Substitutions in a minibinder against HTH-type transcriptional repressor of iron proteins A

The target is HTH-type transcriptional repressor of iron proteins A, from Comamonadaceae.

Target sequence: MTAETPVKLWINASEAPRVTGYHAHEDGQLFALREGLQVIETPSGRWVQPPGWIGWIAPRCAHAAQSFGATVGWSLHIDAAMVAGLPGEPHVFGTTPLTQALVDRLTSLDASAAAFEERRARLVGVLLDELAASARPSLHLPMPQDRRLGAMAAALANDPALPDTIDRWADRIGMARRTLTRRFAVETGLSFAQWRQQSRLLKAIELLSLGEAVTTVALTVGYSSVSAFIETFRKNFGCTPARFFEEEWPCRRRKKSRHEPAF

Starting minibinder sequence: SRRAARARLVSVLLQLLEFIFGTLDRVEAFLRFARERGANGENFLQLLDQFMRQNGVDVNTNLSEVAAHVTPEVIDRLIERAREKKRQ

Structure prediction before any mutation:
């Protein structure tokens, strides 16, 4: 018989933005916000966590965090033995009706009572299985490890509208374009173009959480056309930017495509 | 402004207490318990923990920043808001 509960619920609130430096803990953590936004960082990536998404931090994974605005939320601290099937790095999962119902049950008063310990562990097990099977996009920006590529990626993640072409970046960091393209793809798993699109969309989510108007956000993250921004955002997240923080998050995908004829 | 900041604090605390206790009746019961005991920024967390233990609520909380701003006026506003919300 273990001396500790394998799952512990924490309820968290803060009135003001917080910055938490690099740290780690022995338990795995699932967490979500009802209000506010959080960004989780490691040397290899950034994850944006808006309300209604479930954040994951693996046991002993070193990370930093920054919150935006006042936050209200919860975390489940889960024994490392229970979470072996989840990613070893942070992850942000979109919810489904099932995962949301499991979260609601796990964070209710009844699930907190000590008499429900075995039931709680089984419910967490189902939740973990559902999250592990998720194919939904993560709100993740992979970061290259090379010093020069990392500096470039950080600059672009902070200001995605910077106008420089890959050729000008190659010159600036002292790397041949072919080498930059190849190493960037190897280290991030994305082409530079795909990575730029992702960085702009994630920055857009950050700005939208602060209440900026969609038209302003589109221009700020580097789109010359508001309609192009909205279409790209919808394609990637299944809803318009205007609806991203409404009560139906995660947004339902549009109906199965306006099909391409002939396939 | 001070009025806007108080309103935001009240909103955050009400959401949090609903999350912890599950029903507005239990939220009001806690708030009355806290008011009777002179809740303020220095003792709010202790009173919350005491009430949770007495009522079989087993959650951990990380609320020190929010709790530090509790005043008797905030408690009174929370009771008023809980009663208003129950009538809706």
């Amino acid at each position: 018989m273990t001396a500790e509960t394998p799952v512990k619920l924490w309820i968290n609130a803060s009135e003001a933005p917080r910055v938490t430096g690099y740290h780690a803990h022995e338990d795995g953590q699932l967490f979500a916000l009802r209000e506010g936004l959080q960004v989780i960082e490691t040397p290899s990536g950034r994850w944006v966590q808006p309300p209604g998404w479930i954040g994951w931090i693996a046991p002993r994974c070193a990370h930093a965090a920054q919150s935006f605005g006042a936050t209200v939320g919860w975390s489940l601290h889960i024994d490392a033995a229970m979470v072996a099937g989840l990613p070893g790095e942070p992850h942000v999962f979109g919810t489904t009706p099932l995962t949301q119902a499991l979260v609601d049950r796990l964070t209710s008063l009844d699930a907190s009572a000590a008499a429900f310990e075995e039931r709680r562990a089984r419910l967490v097990g189902v939740l973990l299985d559902e999250l592990a099977a998720s194919a939904r996009p993560s709100l993740h920006l992979p970061m290259p490890q090379d010093r020069r590529l990392g500096a470039m990626a950080a600059a672009l993640a902070n200001d995605p509208a910077l106008p420089d072409t890959i050729d000008r970046w190659a010159d600036r960091i002292g790397m041949a374009r072919r080498t930059l393209t190849r190493r960037f793809a190897v280290e991030t798993g994305l082409s530079f173009a795909q990575w730029r699109q992702q960085s702009r969309l994630l920055k857009a989510i950050e700005l939208l959480s602060l209440g900026e108007a969609v038209t302003t956000v589109a221009l700020t993250v580097g789109y010359s056309s508001v309609s192009a921004f909205i279409e790209t955002f919808r394609k990637n997240f299944g809803c318009t930017p205007a609806r991203f923080f409404e009560e139906e998050w995660p947004c339902r995908r549009r109906k199965k495509s306006r099909h391409e004829p002939a396939f | 402004s001070r009025r806007a900041a108080r309103a935001r604090l009240v909103s955050v605390l009400l959401q949090l207490l609903e999350f912890i206790f599950g029903t507005l009746d239990r939220v009001e019961a806690f708030l009355r318990f806290a008011r009777e005991r002179g809740a303020n920024g220095e003792n709010f967390l202790q009173l919350l923990d005491q009430f949770m233990r007495q009522n079989g609520v087993d959650v951990n909380t990380n609320l020190s920043e929010v709790a530090a701003h509790v005043t008797p006026e905030v408690i009174d506003r929370l009771i008023e808001r809980a009663r208003e919300k129950k009538r809706q």

Every statement about binding rests on the assessment of predicted complexes, so structures and outcomes alike are computed rather than measured.

1. The first round changes binder valine 12 to isoleucine, phenylalanine 19 to valine and asparagine 60 to aspartate, and predicted affinity decreases. Neither sequence can be placed reliably on the target, so contacts offer no explanation. The starting design remains the parent, the best design so far.

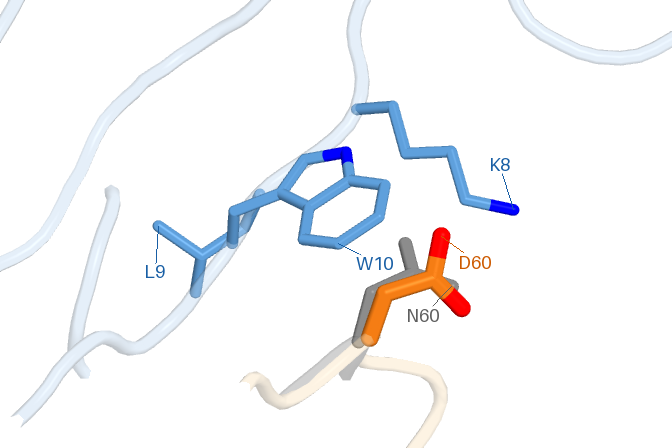
Asparagine 60 to aspartate, with the old side chain gray, the new one orange, and target Lys8, Leu9 and Trp10 blue. In every panel, a dashed line is a polar contact in that particular model; the text follows the consensus of the predictions, so the two can differ.

2. Changing leucine 9 to tyrosine and leucine 16 to alanine greatly improves predicted binding. The binder now adopts a well-defined position, with Tyr9 of its first helix against target Glu15 and Ala16 grazing target Ile11, Ala13 and Val72. Alanine may let the helix settle closer, although the round does not separate the two substitutions. Both are carried forward.

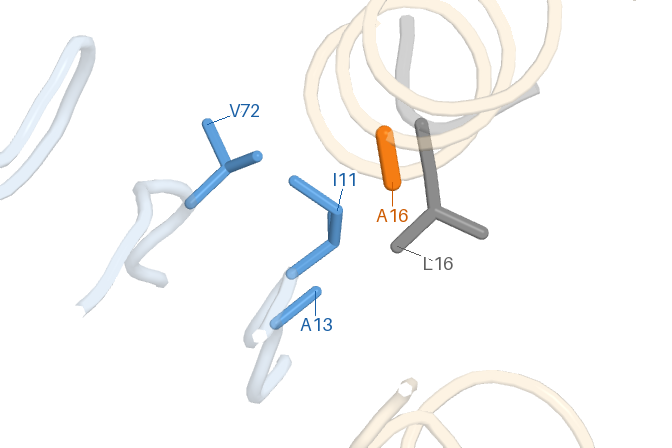
Leucine 16 to alanine, beside target Ile11, Ala13 and Val72.

3. Asparagine 60 to glycine is computed to be favorable and is kept. In the binder's strand, Asn60 rests on target Trp10 and hydrogen-bonds to the backbones of target Leu9 and Ile11, but only the Ile11 bond joins backbone to backbone. Gly60 pairs with both in that way, suggesting that the polar side chain competed with regular strand pairing. The gain comes despite lost packing of binder Val12, Phe19 and His69 on target Ala70, Thr107 and Glu15, respectively.

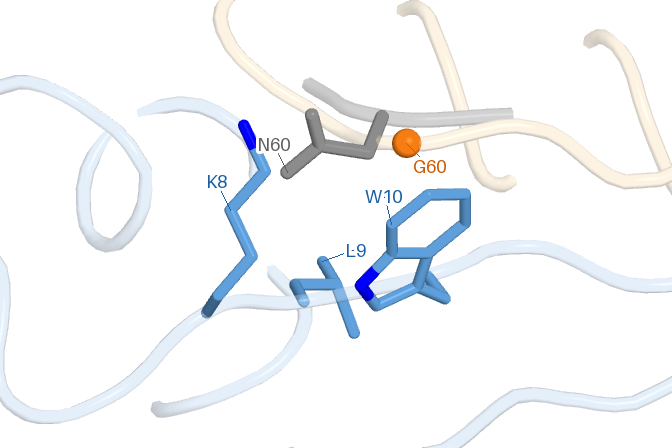
Asparagine 60 to glycine, beside target Lys8, Leu9 and Trp10.

4. With threonine 61 changed to valine and asparagine 62 to arginine, predicted affinity is far lower, and the parent stays. Its Thr61 only brushes the target, whereas Asn62 lies against target Trp10 and Asn12, hydrogen-bonds to Asn12 and pairs with the backbones of Ile11 and Ala13. The variant has no dependable placement. A long, charged arginine may disturb this pairing, but valine could also contribute.

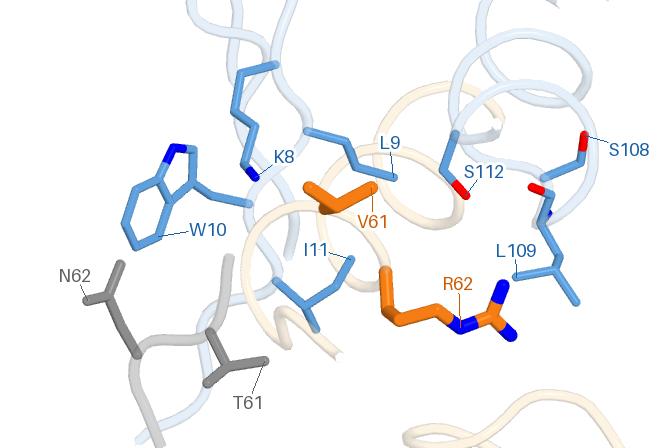
Threonine 61 to valine and asparagine 62 to arginine, overlaid on the parent's pose near target Leu9, Trp10 and Ile11.

5. Glycine 60 to tyrosine with glutamate 65 to asparagine sharply reduces predicted binding, and neither is retained. In the parent, Gly60 pairs with the target strand, while Glu65, in the fourth helix, touches target Glu15 and hydrogen-bonds to its backbone. An aromatic ring may be too bulky at position 60, or asparagine too short at 65, but the modelled complex is too uncertain to tell.

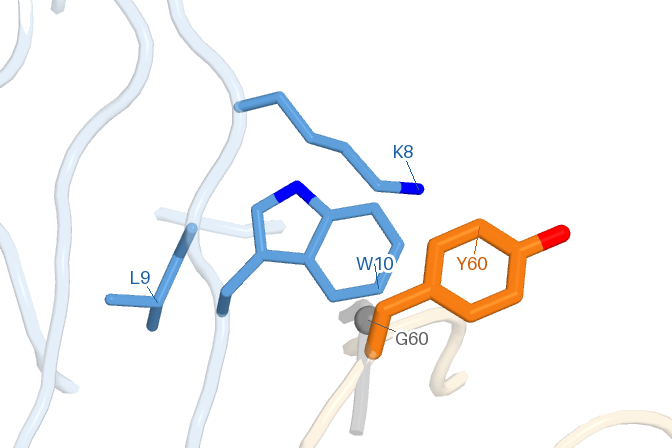
Glycine 60 to tyrosine, overlaid on the parent's pose near target Lys8, Leu9 and Trp10.

6. The variant combining valine 59 to isoleucine and asparagine 62 to arginine is predicted to bind much more weakly and is set aside. Binder Val59, in the loop before the strand, sits against target Leu9; after the substitutions, no reliable binding arrangement emerges. Arg62 is shared with round 4, which casts suspicion on it, although it is not tested alone.

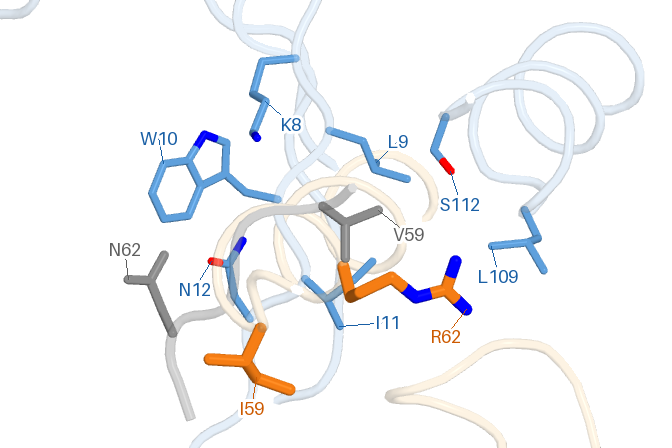
Valine 59 to isoleucine and asparagine 62 to arginine, overlaid on the parent's pose near target Leu9, Trp10 and Asn12.

7. Changing valine 57 to leucine and glutamate 65 to arginine lowers predicted affinity steeply, leaving the parent in place. Binder Val57, a loop residue, contacts target Leu109, and Glu65 lies near the like charge of target Glu15. Arginine might seem a better partner for that glutamate, yet the variant cannot be positioned with confidence. Disturbed loop packing or loss of the Glu65 hydrogen bond could be responsible.

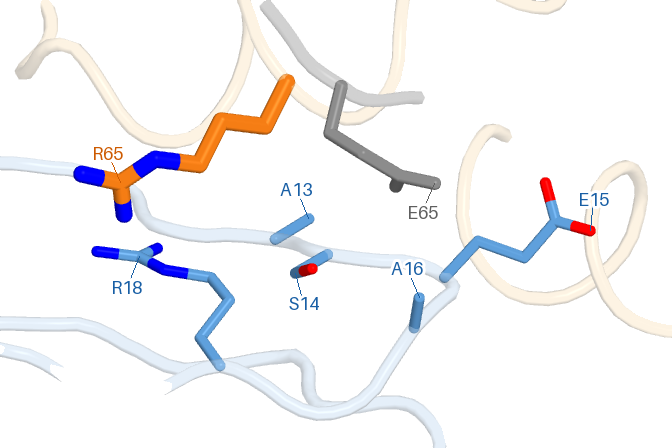
Glutamate 65 to arginine, overlaid on the parent's pose near target Ser14, Glu15 and Arg18.

8. Glutamine 15 to tyrosine is computed to be unfavorable and is dropped. This first-helix position exchanges a hydrogen bond to target Glu35 for packing against target Arg34 and Val72, while binder Phe19 loses its own contact with Arg34. The ring apparently fails to repay the polar bond and neighboring contact that it costs.

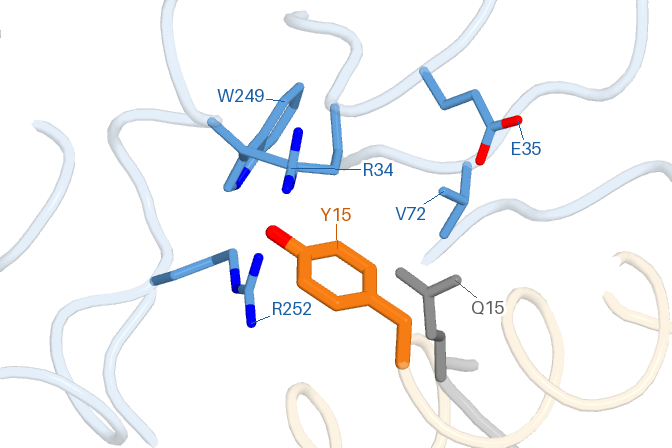
Glutamine 15 to tyrosine, with target Arg34, Glu35 and Val72.

9. Predicted binding is greatly reduced by alanine 16 to proline, so alanine stays. Where Ala16 lightly meets target Ile11, Ala13 and Val72, Pro16 presses on Val72, and binder Glu65 gains a salt bridge to target Arg18. These contacts do not explain the loss. Proline lacks a backbone amide hydrogen and probably strains the first helix.

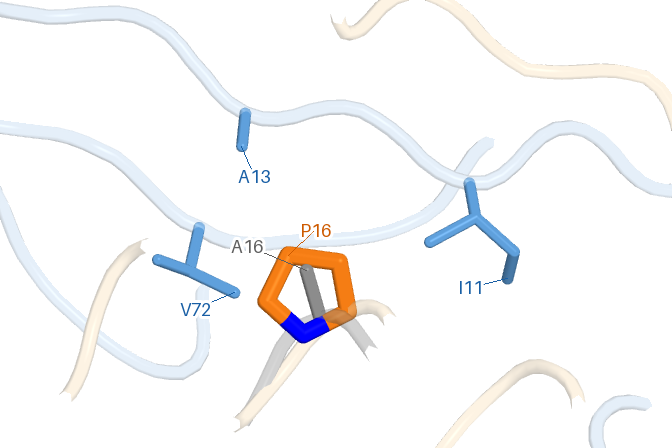
Alanine 16 to proline, with target Ile11, Ala13 and Val72.

10. When threonine 61 and glutamate 65 are both changed to phenylalanine, predicted affinity decreases, and the pair is discarded. Phe61 makes as little contact as threonine does. Phe65 leans on target Arg18 and gives up the hydrogen bond to the target Glu15 backbone. That bond may be worth more than the new packing, including a contact between binder Val59 and target Ile11, though neither substitution is isolated.

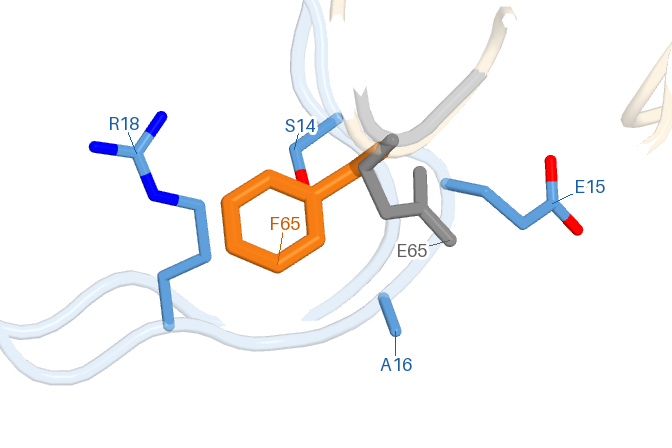
Glutamate 65 to phenylalanine, with target Ser14, Glu15, Ala16 and Arg18.

11. Arginine 8 to isoleucine with valine 12 to lysine is computed to be strongly unfavorable, and the parent is unchanged. Binder Arg8 rests on target Ala70, whereas Ile8 finds no lasting partner. Lys12 keeps valine's contact with target Val72, reaches Ala70 and forms a salt bridge with target Glu35, but binder Glu65 loses its bond to the target Glu15 backbone. The new ion pair may not offset these losses and the cost of partly burying a charge.

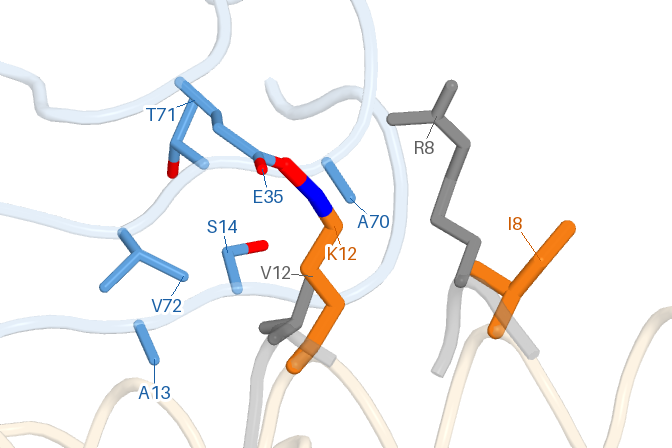
Arginine 8 to isoleucine and valine 12 to lysine, with target Glu35, Ala70 and Val72.

12. After histidine 69 is changed to tyrosine, the design is predicted to bind more weakly, so histidine is retained. Either residue, in the fourth helix, only skims target Glu15. Binder Phe19 gains contact with target Thr107, and binder Glu65 is no longer close to the charge of Glu15. Both shifts look helpful, leaving the outcome unexplained.

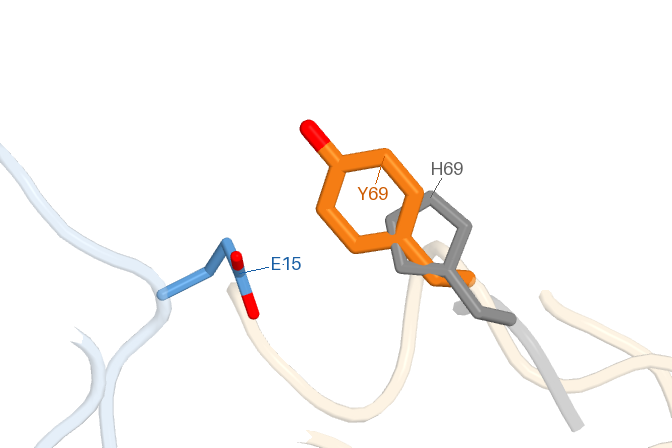
Histidine 69 to tyrosine, beside target Glu15.

13. This round changes tyrosine 9 to leucine, serine 11 to arginine and glycine 60 to isoleucine, and predicted affinity increases. Binder Leu9 preserves tyrosine's contact with target Glu15, and Arg11 forms a salt bridge with target Glu35, which serine scarcely reaches. Ile60, whose branched side chain suits a strand, keeps the backbone pairing and adds packing against target Lys8 and Trp10. In the adjoining binder loop, Gly56 gains a backbone hydrogen bond with target Ala111, and Asp58 meets target Phe116, though near the like charge of Glu117. All three substitutions enter the parent, with their separate contributions unresolved.

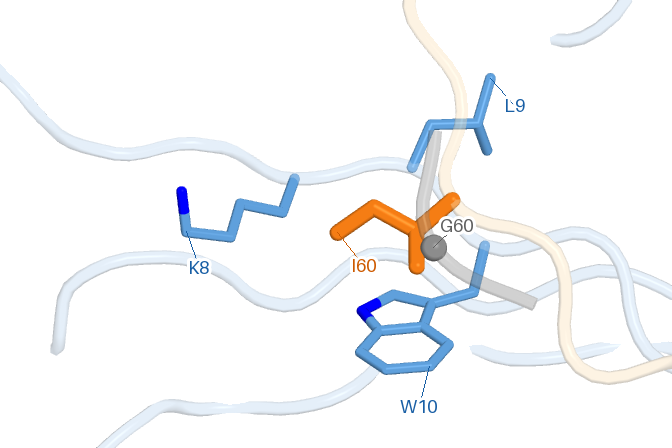
Glycine 60 to isoleucine, beside target Lys8, Leu9 and Trp10.

14. Arginine 8 to lysine with asparagine 62 to leucine gives much lower predicted affinity and is not adopted. The parent's Arg8 now forms a salt bridge with target Glu15 besides touching Ala70, and its Asn62 still pairs with the target strand against Trp10 and Asn12. The variant yields no trustworthy complex. Lysine's shorter reach or leucine's lack of a polar amide may be the cause.

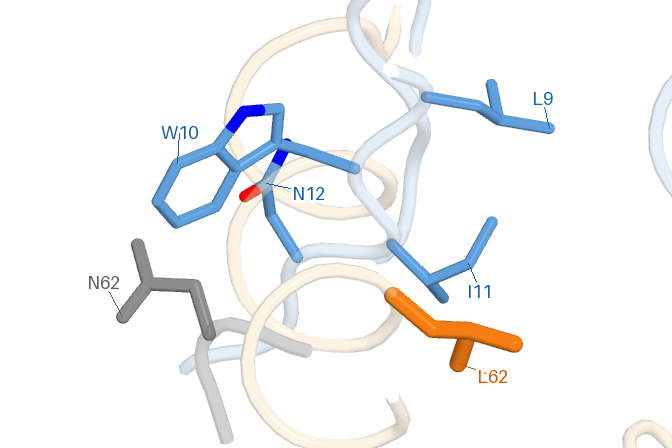
Asparagine 62 to leucine, overlaid on the parent's pose near target Trp10, Ile11 and Asn12.

The best design overall comes from round 13 and is predicted to bind far more tightly than the start. It differs by serine 11 to arginine, leucine 16 to alanine and asparagine 60 to isoleucine.

Final sequence: SRRAARARLVRVLLQALEFIFGTLDRVEAFLRFARERGANGENFLQLLDQFMRQNGVDVITNLSEVAAHVTPEVIDRLIERAREKKRQ

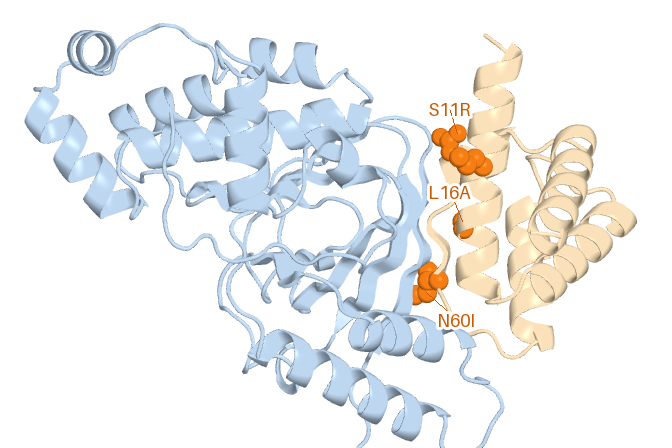
The final complex, with the target pale blue, the binder pale orange and the side chains that differ from the start as orange spheres.

The predictions favor a binder strand paired with the backbone of target Leu9, Ile11 and Ala13, with isoleucine at binder position 60 and asparagine at 62. Around it, they favor keeping Val59 against target Leu9 and Ile11, Asp58 in a salt bridge with target Arg120, and Glu65 hydrogen-bonded to target Ser14 and the Glu15 backbone. On the first helix, the preferred design sets Arg8 and Arg11 opposite target Glu15 and Glu35, Val12 against target Val72, and a hydrogen-bonding glutamine at 15. A small alanine occupies 16, and aromatic Phe19 lies among target Ile11, Arg34, Trp74 and Val103.

The predictions disfavor proline at binder position 16 and tyrosine at 15 or 69. They also weigh against replacing binder Arg8, Asn62 or Glu65, although that evidence comes entirely from combined substitutions.